Scientist: How does a small helical binder grip a surface made largely of loops, where aromatic and aliphatic side chains lie among charges and backbone groups that want hydrogen bonds? That is the problem at this site on the thiol:disulfide oxidoreductase TlpA, from an uncultured Sphingomonas.

The target sequence is: MRALILLAGLLALGGCDREKDGGSQAAPAATRSAGLDRSQAGKPGPGINFRDPEGEGASLADFGGRPLLVNLWATWCAPCVKELPTLAALAERPGAPQVLALSQDLGEQAKVAAFLAEKKIALEAYQDAEMAMSSAQGATILPTTVLYGSDGKEIWRYTGDLDWTGAEAAKLLQEAR

The starting binder, 63 residues long, is: QRPLTPLQKHQLRVLYNAFRLKMGDMEEIKKNMKAVLKKYYPNFDFSNIPDEELEAKSEVALQ

Folding the sequences together gives this model.
């Protein structure tokens, strides 16, 4: 059940519908595709196998024990490419979560690596060559960025590009545990 | 022409969403989607992708 998060004017998701701040029950807000979404909080990351920079199998489980920021992007996605330098800069900061830029490009992993090198983006070329990760997460808009805690459970996801070194990102990243 | 698999439908939605943000013309959007899909699925016929598949009525455009 994934559509339970459809707020459809319903704050009766159970747990907190009595204690929540009173202003966030608008049903169309659940269908807006940009920005922060906490509706999948607590779910473990999908067990999708993808390719590491050497072309070997990898999964989200390989990043356990520390917070992980998974960025779903593609070389043909202009807003994705626009934000990639900010993700690379974030990854260099002390205390930053691990950053996994997971390409959704269909095809050979070497083309993703060549693209990052040509753009001088210091991120490793991980590739999900079938879009299996975005499919498992129900993410139909790129970029989509998901924060996982050190326990492998989702904290939030963010749809749309962002300056990951900026103040808005800093507030979101304070939740990385 | 063959029915699209659920994963192929997902791939179409992702591509459509990416190109519609940059292009207002459906024919230009389709051209770019076909170029990406055909490059990686050379034996699959994408020439007649229905507009309804691309515009799924539950999909809401970014504002």
């Amino acid at each position: 059940m994934r559509a339970l998060i459809l707020l459809a004017g319903l704050l009766a998701l159970g747990g907190c519908d009595r204690e929540k701040d009173g202003g966030s029950q608008a049903a169309p807000a659940a269908t807006r595709s940009a920005g922060l979404d906490r509706s999948q909080a607590g779910k473990p990351g999908p067990g999708i196998n993808f390719r590491d920079p050497e072309g070997e199998g990898a999964s989200l489980a390989d990043f356990g024990g520390r917070p992980l920021l998974v960025n779903l992007w593609a070389t043909w996605c202009a807003p994705c490419v626009k934000e990639l330098p900010t993700l690379a800069a974030l990854a260099e900061r002390p205390g930053a979560p691990q950053v996994l830029a997971l390409s959704q490009d269909l095809g050979e992993q070497a083309k993703v690596a060549a693209f990052l090198a040509e753009k001088k983006i210091a991120l490793e070329a991980y590739q999900d060559a079938e879009m299996a990760m975005s499919s498992a997460q129900g993410a139909t808009i790129l970029p989509t960025t998901v924060l996982y805690g050190s326990d492998g459970k989702e904290i939030w996801r963010y749809t749309g590009d962002l300056d990951w070194t900026g103040a808005e990102a800093a507030k979101l990243l304070q939740e990385a545990r | 022409q063959r029915p699209l698999t659920p994963l192929q439908k997902h791939q179409l939605r992702v591509l459509y969403n990416a190109f519609r943000l940059k292009m207002g013309d459906m024919e230009e959007i389709k051209k770019n989607m076909k170029a990406v899909l055909k490059k990686y699925y050379p034996n699959f016929d994408f020439s007649n992708i229905p507009d309804e598949e691309l515009e799924a009525k539950s999909e809401v455009a970014l504002q």

Colleague: All the structures and binding effects here are computed, not measured. Initially the binder's first helix lies across the target from Trp76 to Thr140, while its second reaches Trp76 and Leu106. Each step is compared with the incumbent, the best design so far.

Scientist: Can you help me understand how Leu15Pro, in the first helix, affects recognition of the target?

Colleague: Predicted recognition suffers badly. Leu15 rests against target Trp76, and with proline no reliable complex emerges. Proline lacks a backbone NH and probably distorts this helix.

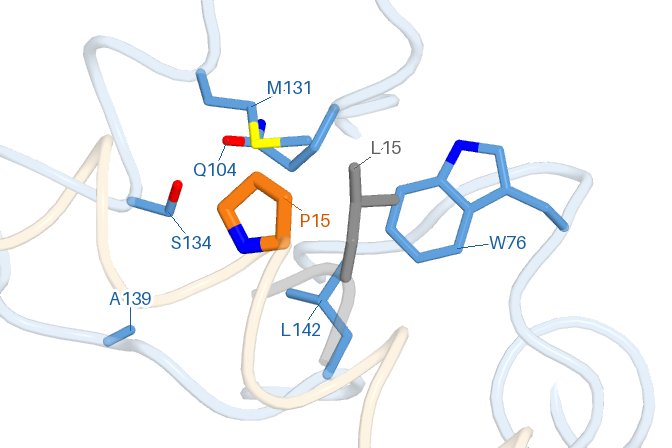
Leu15Pro on the incumbent's pose near target Trp76 and Met131, with the old side chain gray, the new one orange and target residues blue. Throughout, dashed lines are the polar contacts of just the one model drawn; only those that persist from model to model count as bonds in the text.

Scientist: Tell me what Ala61Asn, in the third helix, does to affinity.

Colleague: It leaves predicted affinity about the same. Neither residue keeps contact with the target, so the added amide has no partner there.

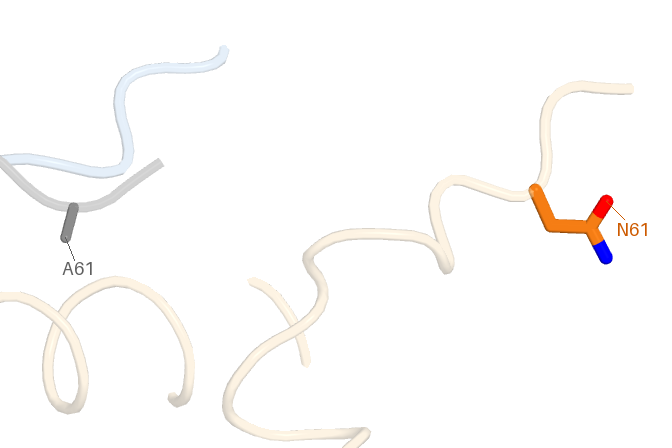
Ala61Asn, with no target residue close enough to show.

Scientist: Is neighboring Val60Glu expected to enhance or reduce affinity?

Colleague: Expected to be neither. The pose shifts, but the new carboxylate, like the valine, has no lasting hold on the target.

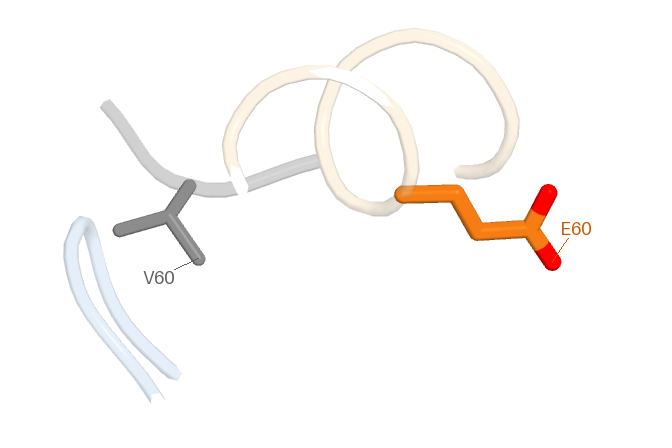
Val60Glu, with the old binder overlaid on the new pose.

Scientist: Is it true that Asn43Asp would leave binding unaffected?

Colleague: Yes, essentially unaffected in the prediction. This binder loop position makes no consistent target contact, whether neutral or charged.

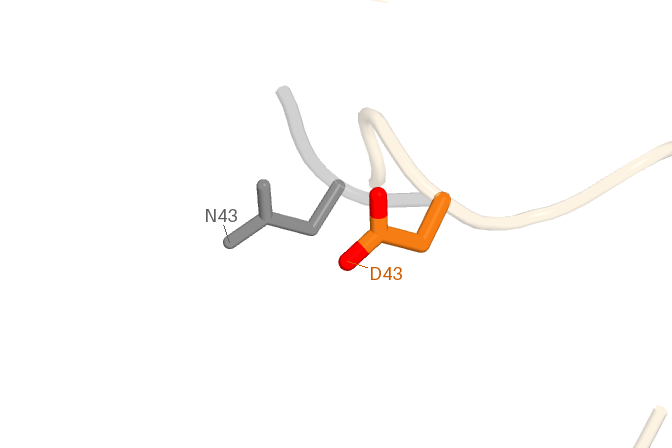
Asn43Asp, with no target residue nearby.

Scientist: How does Asn17Lys, in the first helix, affect recognition?

Colleague: Modelled recognition suffers severely. Asn17 hydrogen-bonds to the backbone of target Thr140 and lies against Ile141. With lysine the binder cannot be placed reliably, perhaps because a long, charged side chain fits poorly so near that loop.

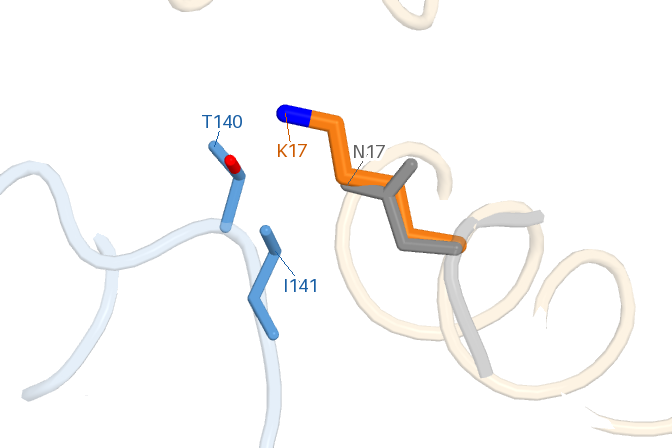
Asn17Lys on the incumbent's pose, beside target Thr140 and Ile141.

Scientist: What does His10Ile, in the same helix, do to affinity?

Colleague: It lowers predicted affinity sharply. His10 hydrogen-bonds to target Ser134 and the backbone of Ser135, and also leans on Thr140. An isoleucine side chain cannot form such bonds, which may explain why no dependable arrangement remains.

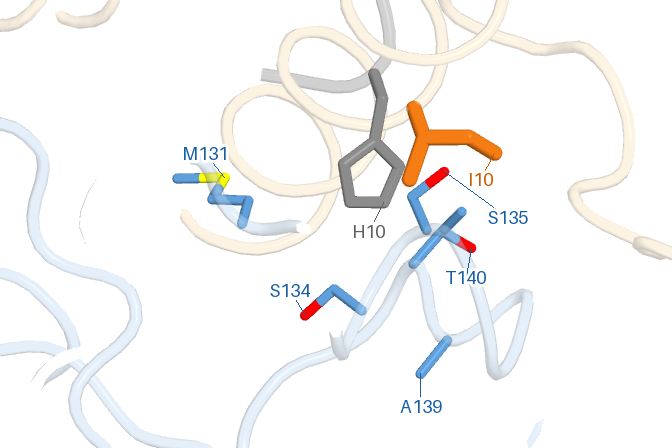
His10Ile beside target Ser134, Ser135 and Thr140.

Scientist: Should Leu62Ile, in the third helix, enhance or reduce affinity?

Colleague: Neither, by prediction. The binder moves, but both isomers stay out of sustained contact with the target.

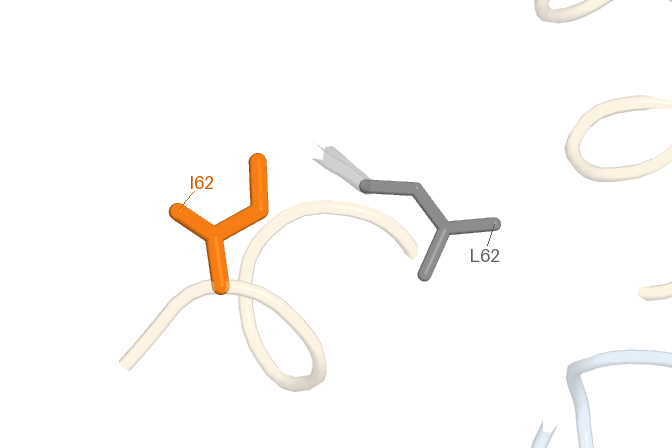
Leu62Ile, with the old binder overlaid on the new pose.

Scientist: Would Ala18Ser, in the first helix, leave binding unaffected?

Colleague: No, predicted binding drops. Both residues sit against target Trp76, though the pose shifts. A hydroxyl may be costly to shield from water beside the indole ring, and serine also favors helices less than alanine does.

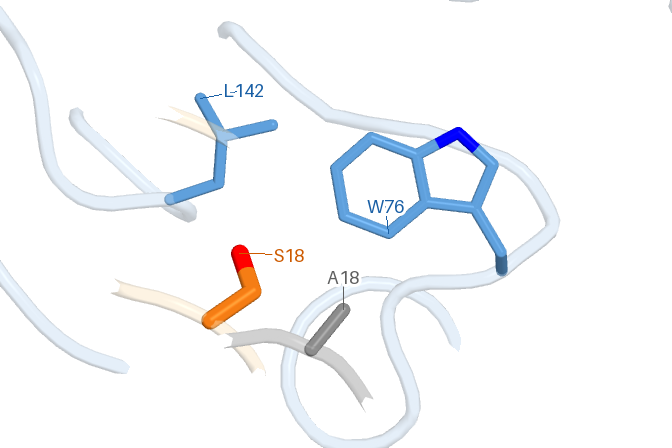
Ala18Ser beside target Trp76 and Leu142.

Scientist: What is the effect of Lys22Leu on recognition?

Colleague: It is predicted to suffer greatly. Lys22, in the loop after the first helix, only grazes target Ala78, yet leucine leaves no trustworthy complex. So faint a contact does not explain the loss.

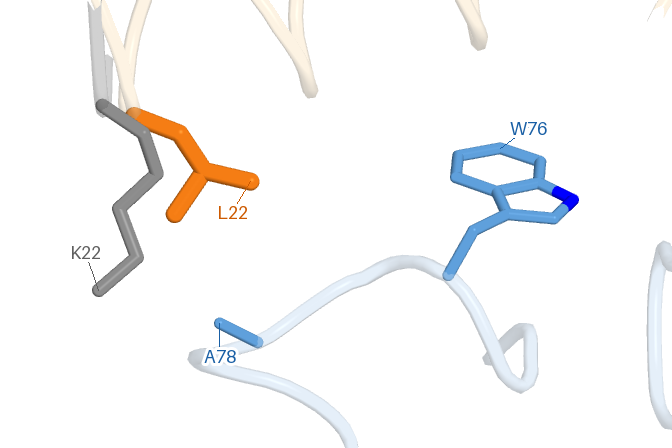
Lys22Leu on the incumbent's pose, near target Trp76 and Ala78.

Scientist: Tell me what Leu37Ile, in the second helix, does to affinity.

Colleague: It lowers computed affinity. Leu37 brushes target Leu106, and isoleucine loses that touch. As the pose shifts, binder Val36 leaves target Trp76 and binder Tyr40 leaves target Gly107. Branching close to the backbone may alter how this helix sits.

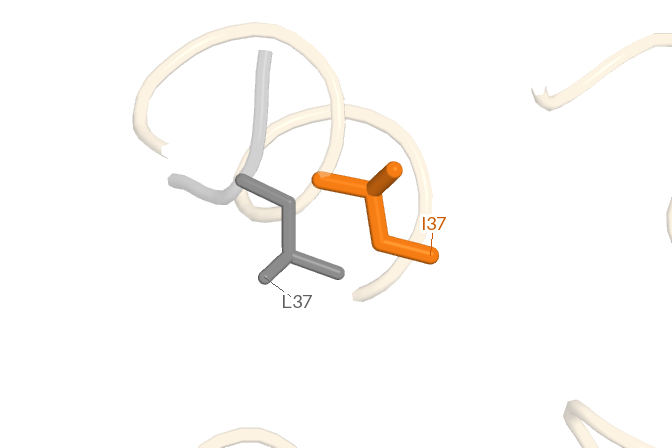
Leu37Ile, with the old binder overlaid on the new pose.

Scientist: Is Leu15Lys expected to enhance or reduce affinity?

Colleague: Expected to reduce it greatly. Leucine's contact with target Trp76 gives way to an unreliable complex. Lysine suits helices, so the likelier trouble is a long, charged side chain in largely nonpolar surroundings.

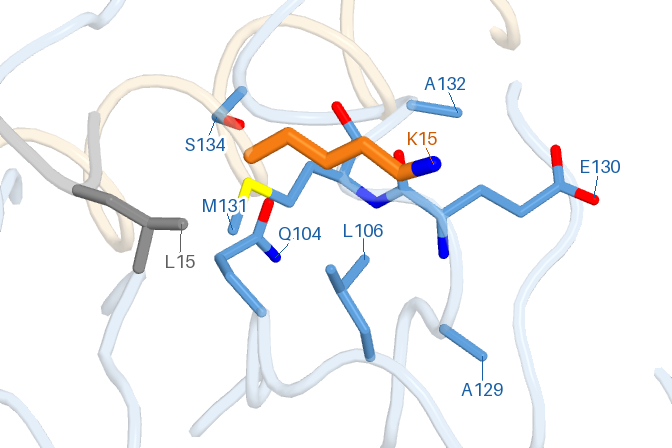
Leu15Lys on the incumbent's pose, near target Leu106, Glu130 and Met131.

Scientist: Is it true that Val60Gln would leave binding unaffected?

Colleague: Yes, predicted binding is much the same. Neither residue steadily meets the target. The pose shifts and separates binder Lys39 from the like charge of target Lys111, without evident benefit.

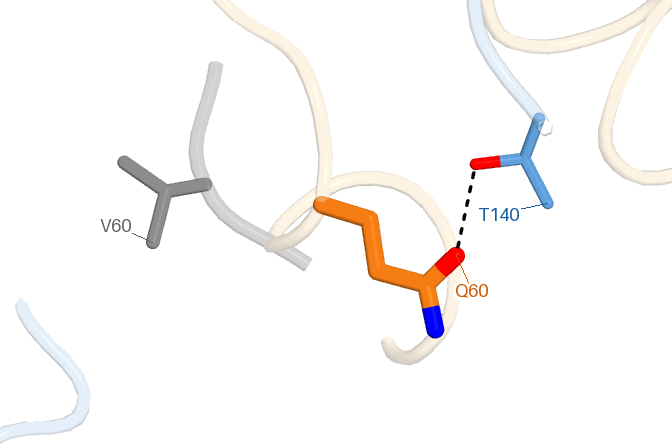
Val60Gln, with the old binder overlaid on the new pose and target Thr140 shown.

Scientist: How does Tyr41Trp, in the loop after the second helix, affect recognition?

Colleague: Predicted recognition improves greatly, and this becomes the incumbent. Tyr41 skims target Leu106, whereas tryptophan keeps no regular target contact. The pose shifts, and binder Tyr40 loses target Gly107. These contacts do not explain the gain, though the larger ring might help organize the binder itself.

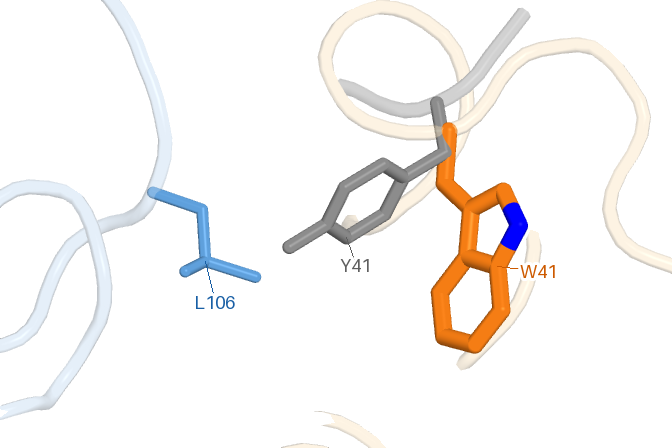
Tyr41Trp near target Leu106.

Scientist: With Trp41 in place, what does Asn17Phe do to affinity?

Colleague: It lowers modelled affinity steeply. Asn17 now hydrogen-bonds to both the side chain and backbone of target Thr140, and still meets Ile141. Phenylalanine keeps none of this, and the binder adopts a different pose. A bulky, nonpolar ring seems ill suited here.

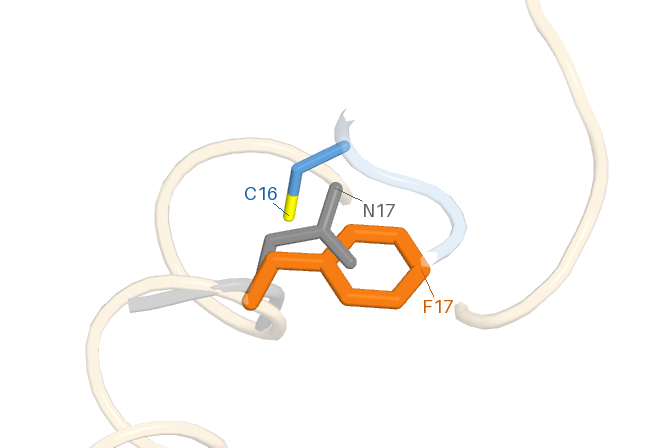
Asn17Phe, with the old binder overlaid on the new pose and target Cys16 shown.

Scientist: Is Leu15Asn expected to enhance or reduce affinity?

Colleague: Expected to enhance it, so Asn15 joins Trp41 in the incumbent. Where leucine presses on target Trp76, asparagine only brushes Trp76, Leu106 and Met131. In the shifted pose, binder Leu7 gains contact with target Glu130, His10 with Met131, and Val14 with Trp76. Meanwhile binder Val36 loses its packing on Trp76, and Tyr40 on Leu106.

A compact, neutral residue may let the first helix settle closer, without proline's distortion or lysine's length and charge. Those two are tested only alongside Tyr41, however, so the comparison is imperfect.

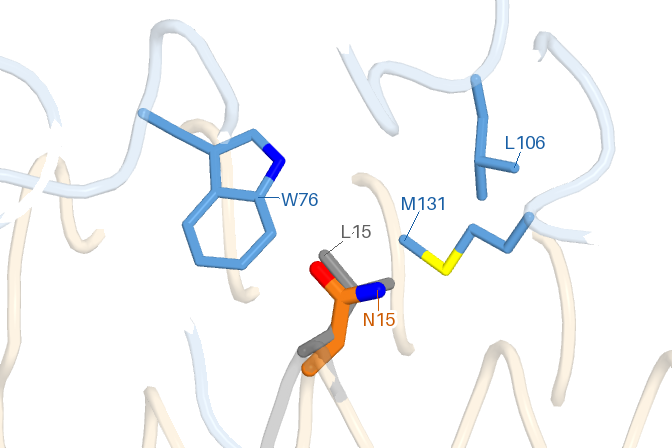
Leu15Asn among target Trp76, Leu106 and Met131.

Scientist: Would Asn17His leave binding unaffected?

Colleague: Yes, essentially, as modelled. Histidine only grazes target Thr140, giving up asparagine's hydrogen bonds and its contact with Ile141. Those bonds therefore look dispensable in this incumbent. A modestly sized, mostly neutral polar residue may fit where lysine and phenylalanine do not, although each is tested on a different incumbent.

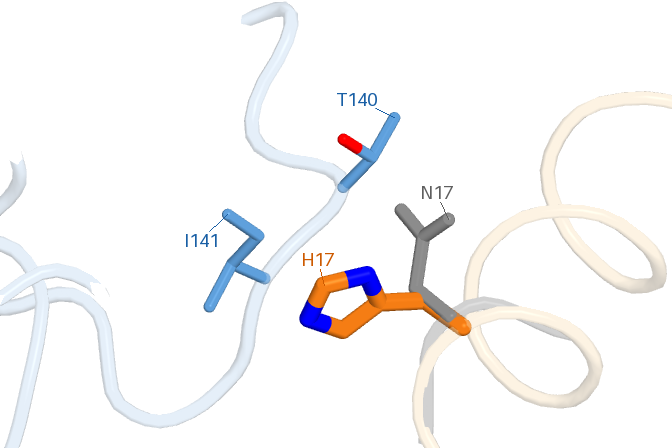
Asn17His beside target Thr140 and Ile141.

Scientist: How does Glu28Asp, in the second helix, affect recognition?

Colleague: Predicted recognition looks essentially the same. In the incumbent, Glu28 lies against target Trp76 and forms a salt bridge with Lys111. The shorter aspartate loses the bridge and hardly reaches Trp76, and a backbone hydrogen bond between binder Met23 and target Ala78 also goes. These interactions apparently add little overall.

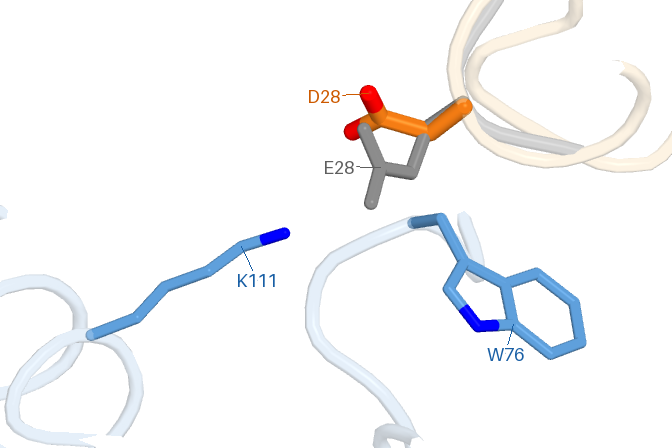
Glu28Asp near target Trp76 and Lys111.

Scientist: Tell me what Leu7Ile, early in the first helix, does to affinity.

Colleague: It leaves computed affinity about level. Leucine rests on target Glu130, while isoleucine spreads lighter touches over Glu130, Met131, Ala132 and Ser135. This spot seems to accept either shape.

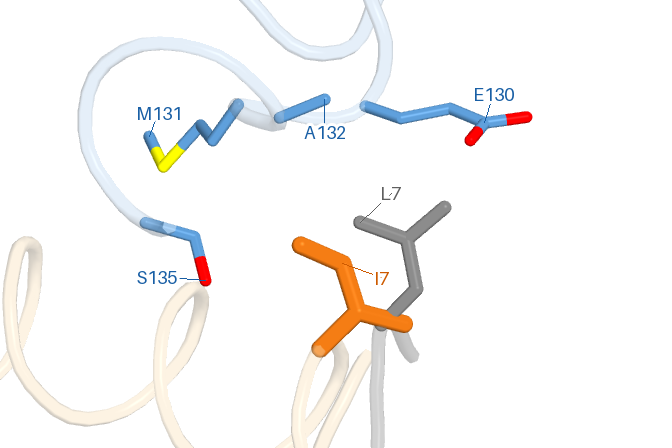
Leu7Ile near target Glu130, Met131, Ala132 and Ser135.

Scientist: Is Asp25Glu, in the loop before the second helix, expected to enhance or reduce affinity?

Colleague: Expected to do neither. Both residues lie against target Trp76 and hydrogen-bond with it backbone to backbone, a link that need not depend on side-chain length.

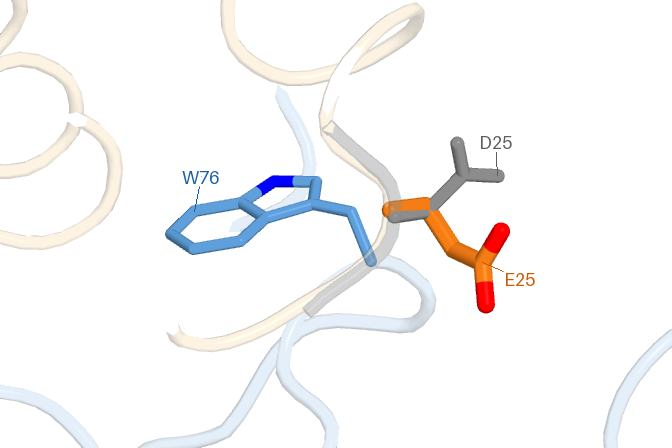
Asp25Glu beside target Trp76.

Scientist: Which design comes out best overall?

Colleague: Leu15Asn/Tyr41Trp, which is predicted to bind far better than the start and has a confidently modelled interface.

Its sequence is: QRPLTPLQKHQLRVNYNAFRLKMGDMEEIKKNMKAVLKKYWPNFDFSNIPDEELEAKSEVALQ

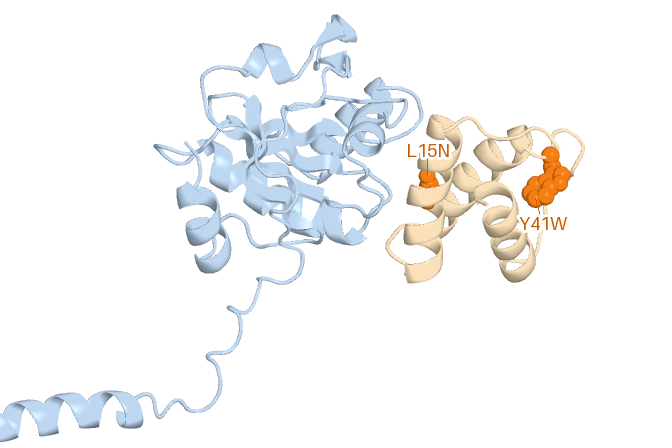
The final complex, with the target pale blue, the binder pale orange and the changed side chains, Asn15 and Trp41, as orange spheres.

Scientist: So what does this target want from a binder?

Colleague: The predictions favor a first helix that combines polar anchors with small nonpolar side chains. Binder His10 hydrogen-bonds at target Ser134 and Ser135, Val14 covers Trp76, Met131, Thr140 and Leu142, and Ala18 sits against Trp76. Binder Gln11 bonds to the backbone of target Glu130 and Arg13 lies on Thr140, though neither they nor Val14 are varied. Position 17 suits asparagine or histidine, and position 15 a compact, neutral asparagine.

Binder Met23, Asp25, Glu28 and Ile29 add contacts around target Trp76, Ala78 and Pro79. Either acid serves at 25 or 28, either leucine or isoleucine at 7, and the changes at 43 and 60 to 62 matter little. Tryptophan is strongly favored at 41, apparently indirectly.

The predictions argue against isoleucine at 10, proline or lysine at 15, lysine or phenylalanine at 17, and serine at 18. They also disfavor leucine at 22 and isoleucine at 37, so even a position with little target contact can matter.